The target is a bacterial mRNA interferase.

Target sequence: MRTSIKQGDIYTSDLGTMEGHEQRGFRPVLIMQNNILNIHLNTIIIAPLTSNLSTKDALTTYFLPKTSHQLQKDSVILLHQIRGIDKTRLRKKIARIGDKEFAHIRKQLSLIFWNI

Starting nanobody, numbered sequentially along the chain: EVQLVESGGGLVQPGGSLTLSCAASGFTFSDYHMAWYRQAPGKKRELVAGILTFGLTDYMDSVKGRFTISRDNAKNSVYLQMNSLRAEDTAVYYCAASASSGSQRDYWGQGTLVTVSS

Predicted structure:
Amino acid sequence: MRTSIKQGDIYTSDLGTMEGHEQRGFRPVLIMQNNILNIHLNTIIIAPLTSNLSTKDALTTYFLPKTSHQLQKDSVILLHQIRGIDKTRLRKKIARIGDKEFAHIRKQLSLIFWNI
Amino acid sequence: EVQLVESGGGLVQPGGSLTLSCAASGFTFSDYHMAWYRQAPGKKRELVAGILTFGLTDYMDSVKGRFTISRDNAKNSVYLQMNSLRAEDTAVYYCAASASSGSQRDYWGQGTLVTVSS
């Protein structure tokens, strides 16, 4: 049974079935891709989460307190590690962040991409 | 030096049970998501079960209700309890460790063979 994939969802993912030199493995990811593209593409843009808080204040990360999601643990979103993956690598929806929190993430992401 | 050492594989009858263990060393175990993968002859390696650093679990559909993944951070170990085994569960089972940050590489064990046959 498959639910609709939405921007702001957090899924477990299986990146460990591919051969080669790319980073792989079982890990949680945040859905970054907009919902129009989530409907129409076979691939999806994600950012990984970490519970390692040593990087929470870096320009390339976003601190996501446990009160903002259902994971029961403070998390850091690694915005500089955003990547596209095949949708079939998404496993289980485990949480969701709200639209207001995602708007803050979007602002932080734009700082990474702009040369000002 | 990082090591992941699987044990507990063997020959078992359909409907039987096995417990796989994976002992880890050479890294901070509590910082790694852990998973069991399996590979049957002629097939691609597939995720069987995973457990995040904070204990949340995920299972492939065909093993839900039959297999249980668990971890013991004090023993640097991850386990797979396999119940109600079927012939299609026959495979080499691999322990895998995935860094919770994206700056470290993933690690794989050598595998342990599970054969389900009458």

Every structure and every effect on binding described here is predicted by computation rather than measured.

Round 1 makes S101→D in the binder's CDR3, and predicted affinity rises over the starting design. S101 only grazes target Q23, T50 and L78, whereas D101 hydrogen-bonds through its backbone to target T50 and N52. Next door, binder S100 gains hydrogen bonds to target S51, although binder D106 loses its salt bridge to target R27. The new bonds at 101 use the main chain, so aspartate may help by settling the loop more than by supplying charge. This variant becomes the working design.

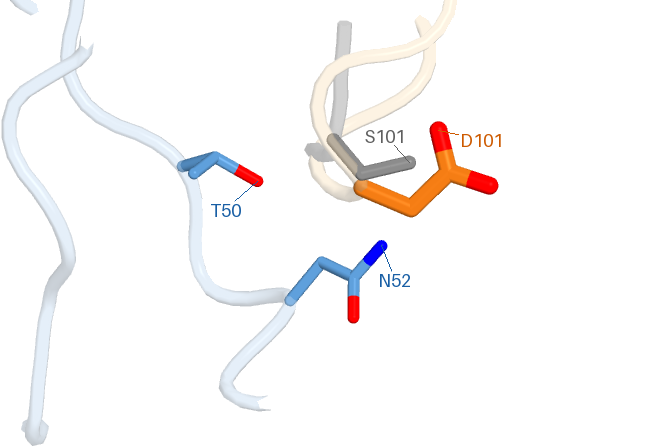
S101→D beside target T50 and N52, with the old side chain in gray, the new one in orange and target residues in blue. Only one of the repeated predictions is pictured each time, with dashes for its possible hydrogen bonds; the text goes by what most predictions agree on, which may be fewer bonds.

Round 2 tries H33→V/F54→W, which comes out far behind in the prediction. In the working design, CDR1 residue H33 rests against target R27 and P28, and CDR2 residue F54 against target L71 and K73. The variant cannot be placed reliably, so it offers no new contacts to read. Valine may be too short or tryptophan too bulky, but the pair does not separate these possibilities.

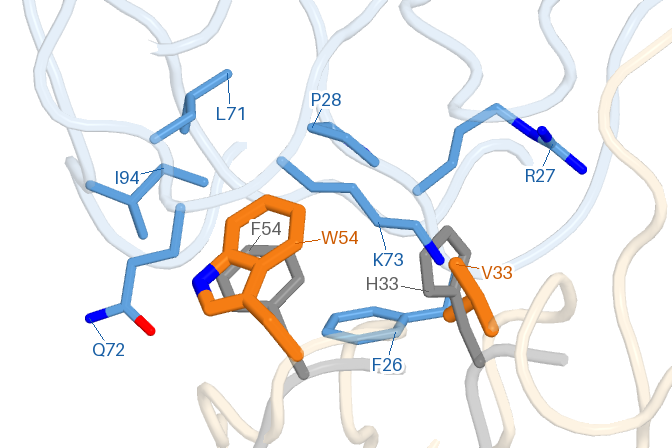
H33→V/F54→W, with target residues including R27, P28, L71 and K73.

In round 3, S100→Q lowers predicted affinity. Binder S100 holds target T50 and S51 through hydrogen bonds, including a backbone-to-backbone link with S51. Glutamine still bonds to both residues, but that link disappears, as does the bond from the backbone of binder G102 to target T50. A small side chain probably lets this stretch of CDR3 lie closer to the target. S100 stays.

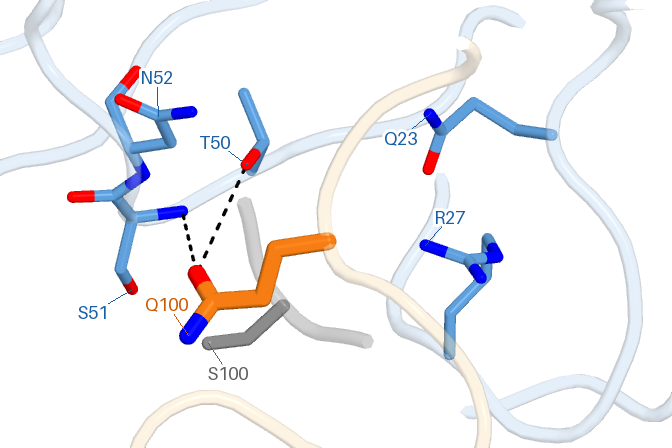
S100→Q among target Q23, R27, T50, S51 and N52.

Round 4 tests S98→A in CDR3, and predicted affinity falls. The serine hydroxyl hydrogen-bonds to the backbone of target F26, while alanine merely brushes the target stretch from R24 to R27. Since the two side chains differ only by that hydroxyl, the missing bond is the likeliest cause in this pose. The working design keeps serine.

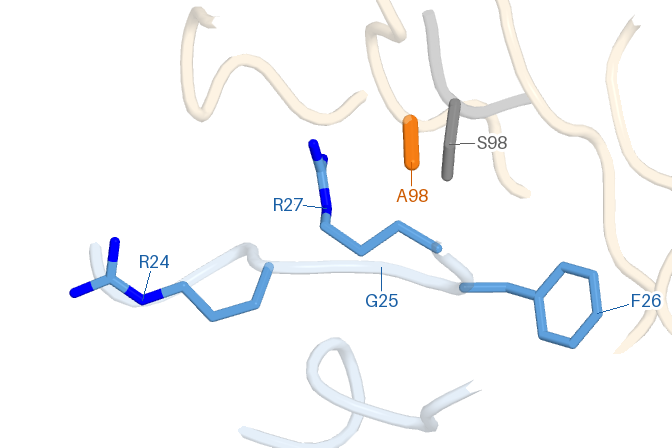
S98→A next to target R24, G25, F26 and R27.

With A99→W in round 5, the design comes out behind in the prediction. Either residue hydrogen-bonds through its backbone to target R27, and the indole adds no steady contact. Further along CDR3, the main-chain bonds from binder S100 to target S51 and from binder G102 to target T50 are lost. The large ring seems to disturb the loop without offering anything in return, and it is not kept.

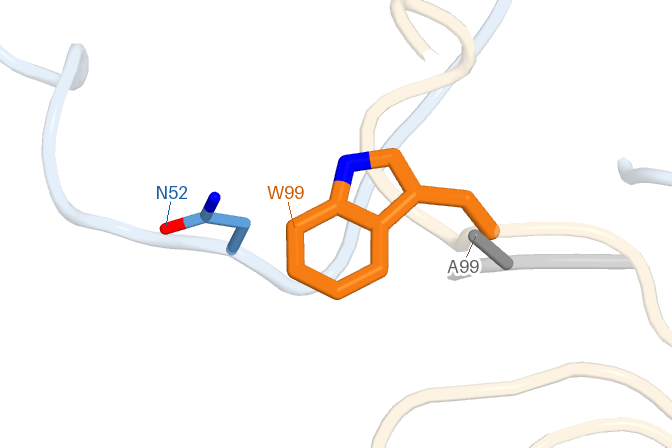
A99→W shown with target N52.

Round 6 introduces L52→N in CDR2, and predicted affinity falls sharply. Binder L52 lies against the aromatic ring of target F26; with asparagine, no dependable binding arrangement emerges. The two side chains are broadly similar in shape, which points to polarity as the problem. An amide is costly to remove from water when the opposing surface offers it no good hydrogen-bond partner.

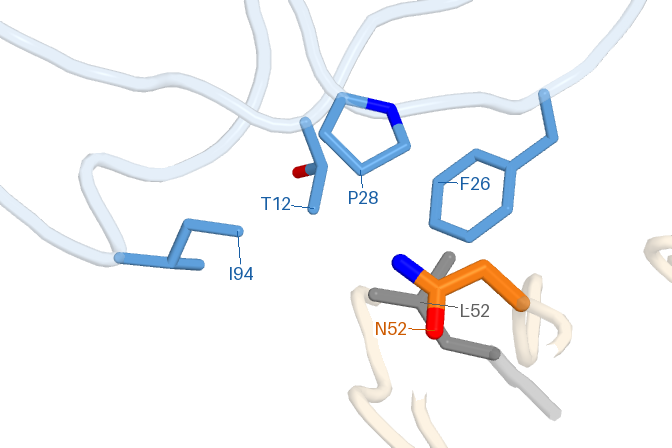
L52→N near target T12, F26, P28 and I94.

Round 7 pairs L52→Y/F54→W and lands far behind in the prediction. Both substitutions enlarge binder side chains that already meet the target, L52 at F26 and F54 at L71 and K73. The variant's position on the target is uncertain, so crowding is only a plausible reading. W54 also appears in round 2, but neither round tests it alone. L52 and F54 remain.

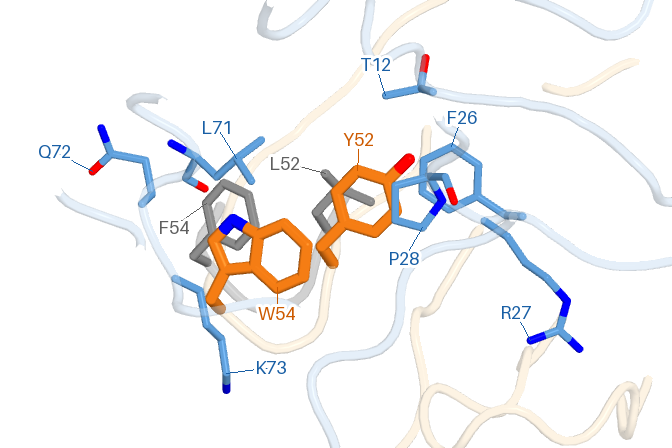
L52→Y/F54→W, with target residues including F26, P28, L71 and K73.

In round 8, the substitution is D58→W, and predicted affinity drops. Binder D58, in CDR2, touches target T12, F26 and R91 and forms a salt bridge with R91. Tryptophan finds room against target F26, R91 and K92 but cannot pair with the arginine's charge, and binder L47 also loses its backbone bond to R91. The larger nonpolar surface apparently does not repay those polar losses, so D58 stays.

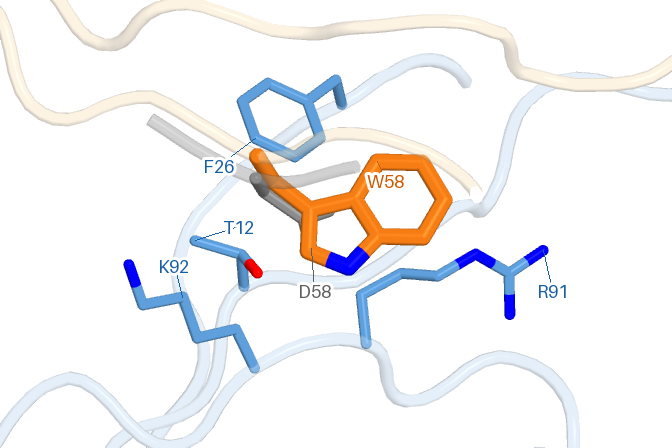
D58→W beside target T12, F26, R91 and K92.

Round 9 combines A35→K/S98→R, and predicted affinity falls steeply. Both original binder residues are small and meet target F26, A35 by nonpolar contact and S98 by a hydrogen bond to its backbone. The variant yields no trustworthy model of the complex. Long cationic side chains may not fit here, and nearby target R24 and R27 could repel them, though neither substitution can be blamed individually.

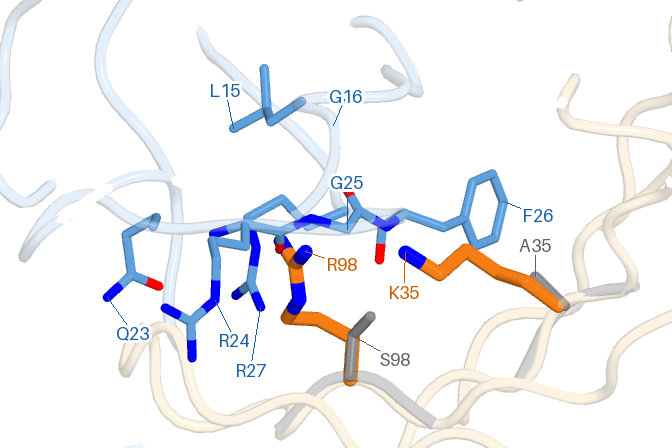
A35→K/S98→R laid onto the working design's pose, with target L15, G16 and Q23 through R27.

Round 10 makes G102→A in CDR3, which comes out behind in the prediction. The glycine backbone hydrogen-bonds to target Q23 and T50. Alanine gives up those bonds for a contact with target L78, and the main-chain link between binder S100 and target S51 goes too. Binder D106 regains its salt bridge to target R27, but that and a methyl group's worth of packing appear too little compensation.

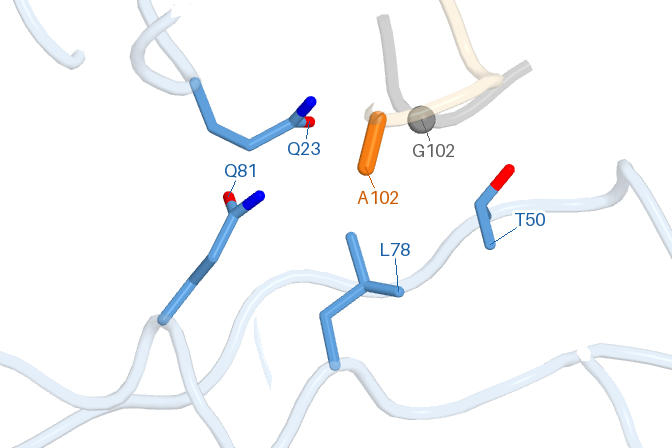
G102→A among target Q23, T50, L78 and Q81.

For S98→Y/S100→P in round 11, predicted affinity is far lower. In the working design, these serines tie CDR3 to the backbone of target F26 and to target T50 and S51. No reliable placement is found once they are replaced. Tyrosine carries its hydroxyl much farther out, while proline removes both a hydroxyl and the backbone NH, so either could disrupt the network. Neither is adopted.

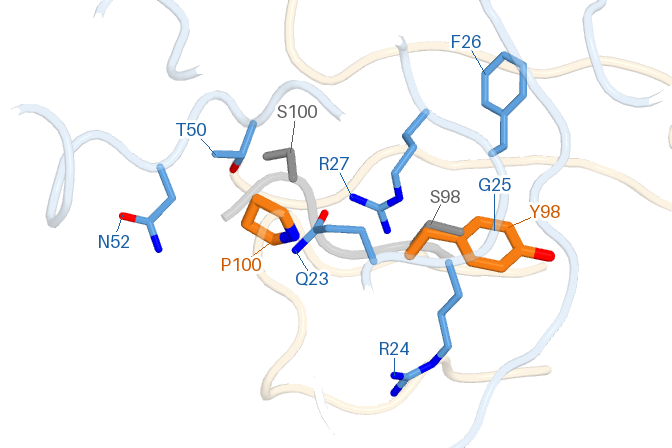
S98→Y/S100→P with target Q23 through R27, T50 and N52.

Round 12 makes G102→L, and the variant comes out ahead in the prediction. Leucine loses glycine's backbone bond to target Q23 but keeps the one to T50, and its side chain settles against target P48, T50 and L78. Binder D101 also gains a side-chain hydrogen bond to target N52, while binder D106 loses a salt bridge to target R24. Set against alanine, this suggests that a side chain here pays off when it reaches well into the nonpolar patch and leaves the backbone able to bond. L102 joins D101 in the working design.

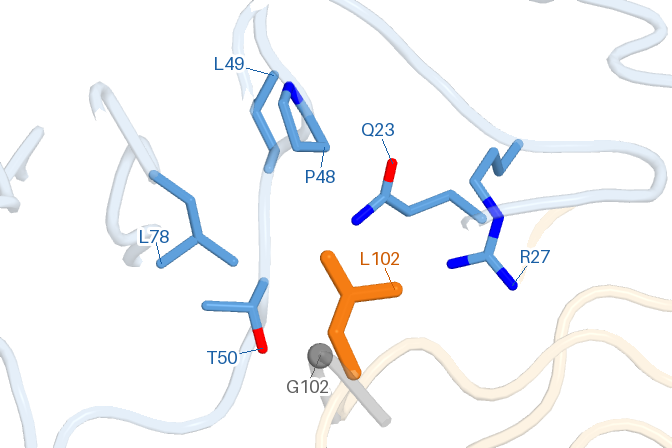
G102→L among target Q23, R27, P48, L49, T50 and L78.

Round 13 follows with L102→P, and predicted affinity falls relative to the updated working design. Proline touches target L78 and Q81 but lacks leucine's contacts with P48 and T50, including the backbone hydrogen bond. Binder S100 loses its main-chain link to target S51 as well. Nonpolar character alone seems insufficient, as proline has little reach and no NH to donate. Leucine is retained.

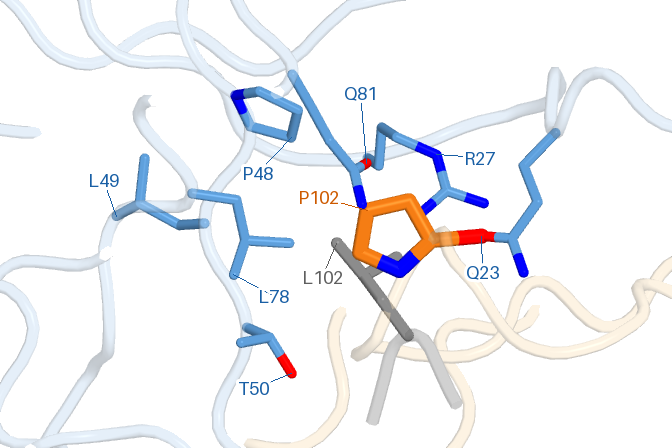
L102→P, with target residues including P48, T50, L78 and Q81.

Round 14 tests D58→E/D106→N, which finishes far behind in the prediction. Binder E58 preserves the salt bridge to target R91 but loses aspartate's hydrogen bond to target T12. In CDR3, N106 exchanges the salt bridge with target R27 for hydrogen bonds to R27 and the R24 backbone, plus contact with target M18. Both substitutions look conservative, yet the extra length at 58, the missing charge at 106, or both seem to matter greatly.

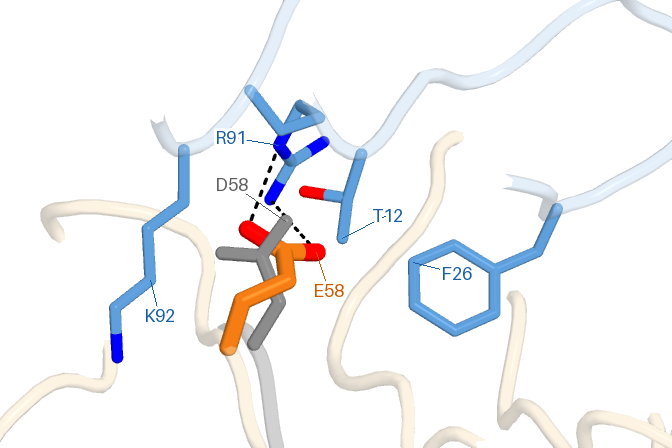
The D58→E substitution beside target T12, F26, R91 and K92.

In round 15, I51→N/D58→R sends predicted affinity sharply down. Binder I51 scarcely reaches target F26, whereas D58 bonds to target T12 and pairs with R91. The modelled complex is too uncertain to show what replaces these contacts. Arginine would bring positive charge next to target R91 and K92, and asparagine at 51 might unsettle the nanobody's own packing. The pair is set aside.

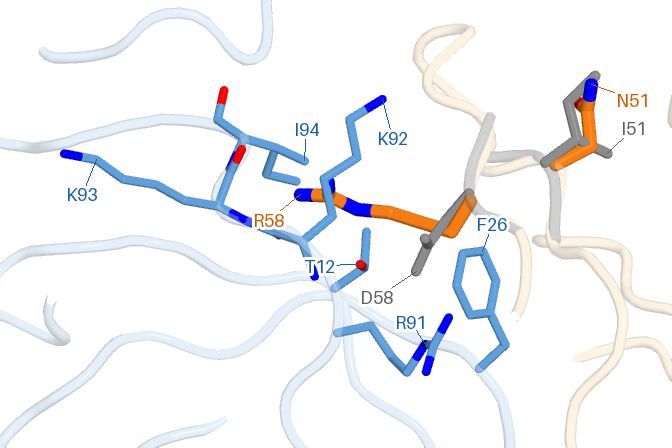
I51→N/D58→R laid onto the working design's pose, with target T12, F26 and R91 through I94.

Round 16 tries D31→Q/L56→N, and predicted affinity rises sharply. Binder D31, in CDR1, has no lasting contact with the target, while Q31 lies against target N52 and hydrogen-bonds to it. In CDR2, N56 rests on target I94 as leucine did. The pose also shifts: binder L52 now reaches target R27 and P28, and binder T53 bonds to target S51. In exchange, binder S98 lets go of the target F26 backbone, and binder S100 loses bonds to target S51.

The longer, neutral amide at 31 is an appealing explanation, but the gain could also come from N56 or from the rearrangement as a whole. Both substitutions enter the working design.

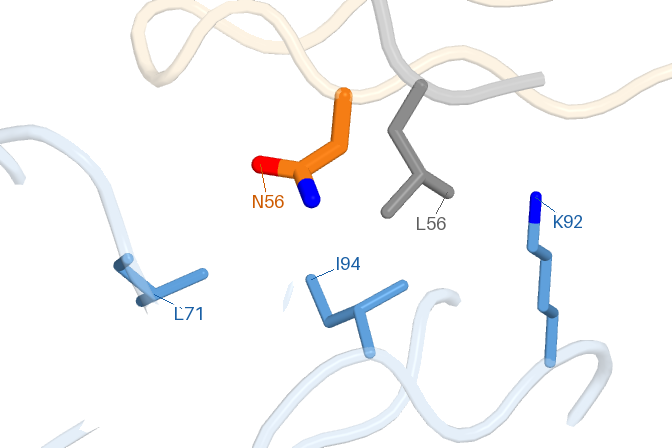
The L56→N substitution near target L71, K92 and I94.

Round 17 applies H33→N/N56→L and comes out far behind in the prediction. Binder H33 leans on target R27 and P28, whereas N33 instead touches target F26 and bonds to its backbone. Position 56 contacts target I94 either way. Binder F54 also loses contact with target P28, and binder T53 its backbone bond to target K73. Removing the histidine ring may loosen this area, although the return to L56 could contribute. H33 and N56 stay.

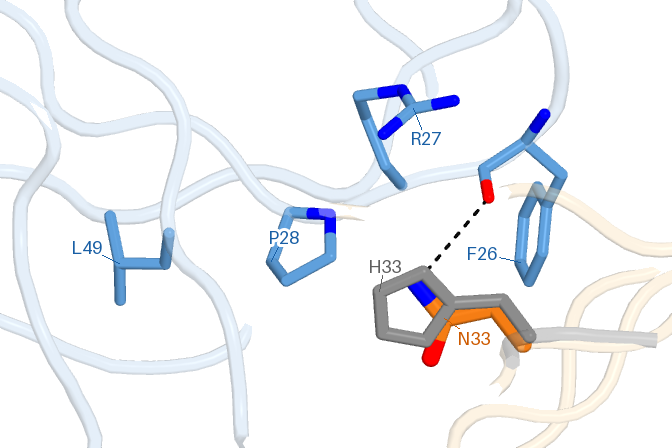
The H33→N substitution beside target F26, R27, P28 and L49.

With A35→Y in round 18, predicted affinity falls. Tyrosine keeps alanine's contact with target F26 and extends to G25. However, binder framework residue Y37 loses both its hydrogen bond and its packing with target D14, and binder Q31 no longer nestles against target N52. The ring probably gains its place at the expense of other contacts, so alanine is kept.

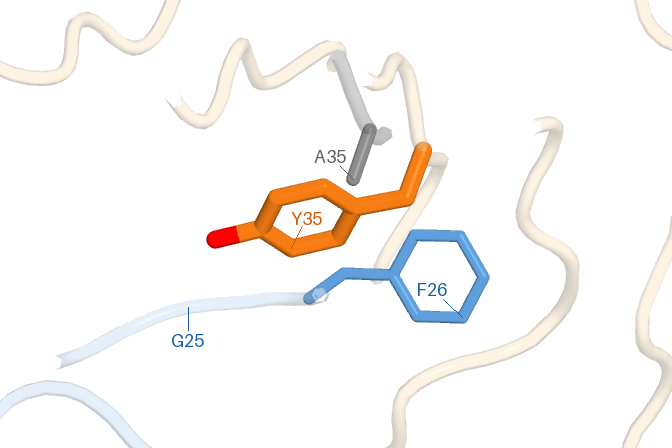
A35→Y next to target G25 and F26.

Round 19 makes D106→G, and predicted affinity falls by a wide margin. Binder D106 lies against target R24, hydrogen-bonds to the G25 backbone and forms a salt bridge with R27. Glycine only skims target Q23, and binder Q104 loses its backbone bond to target R24. New bonds from binder S98 and S100 do not make up the difference. Consistent with round 14, this arginine-rich stretch appears to favor an acidic partner, and D106 stays.

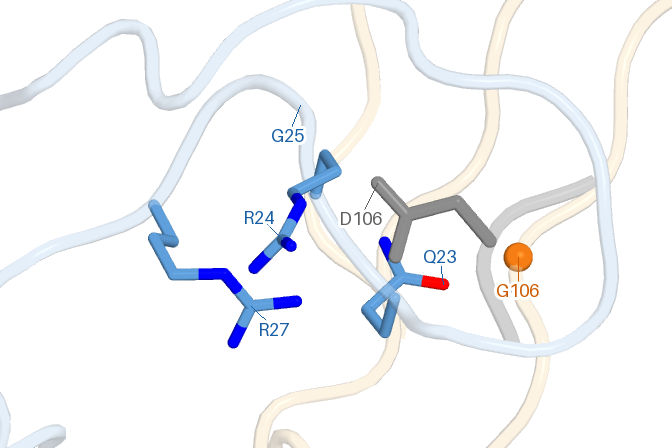
D106→G with target Q23, R24, G25 and R27.

The best of the series is the working design from round 16. It carries D31→Q/L56→N/S101→D/G102→L and is far ahead of the start in predicted affinity, with a confidently modelled interface.

Final sequence: EVQLVESGGGLVQPGGSLTLSCAASGFTFSQYHMAWYRQAPGKKRELVAGILTFGNTDYMDSVKGRFTISRDNAKNSVYLQMNSLRAEDTAVYYCAASASDLSQRDYWGQGTLVTVSS

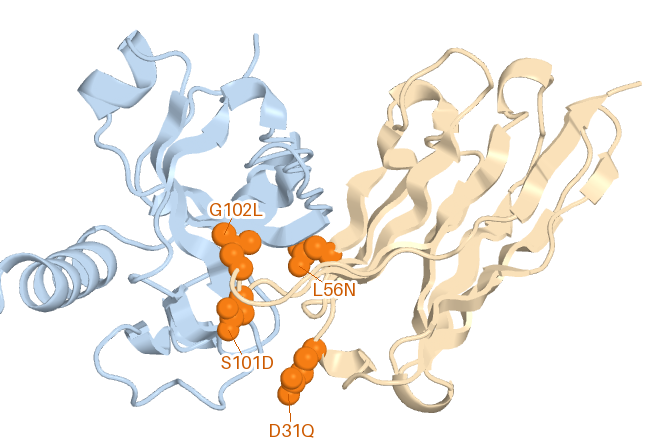
The whole final complex, with the target in pale blue, the binder in pale orange and side chains that differ from the start as orange spheres.

Against this target, the predictions favor a snug, largely nonpolar center flanked by acidic side chains. Binder A35, L47 and L52 cover target F26, while H33 and F54 meet the surface around target P28, with F54 extending to L71 and K73. Among the variants tried, position 35 does best small and position 52 as leucine. On the flanks, binder D58 pairs with target R91 and D106 with target R27, and framework Y37 bonds to target D14.

In CDR3, the predictions prefer small residues at 98 to 100, aspartate at 101 and leucine at 102. These preferences come from before the pose shift; in the final model, D101 bonds to target Q81, and L102 lies against target R27, P48 and R83. The amides Q31 and N56, facing target N52 and I94, are favored as a pair.

The predictions argue against removing either flanking aspartate, making position 52 polar, adding bulk at 35, 99 or 100, and placing proline at 102. Added positive charge near the target's arginines and tryptophan at 54 also look unfavorable, though that evidence comes only from paired substitutions.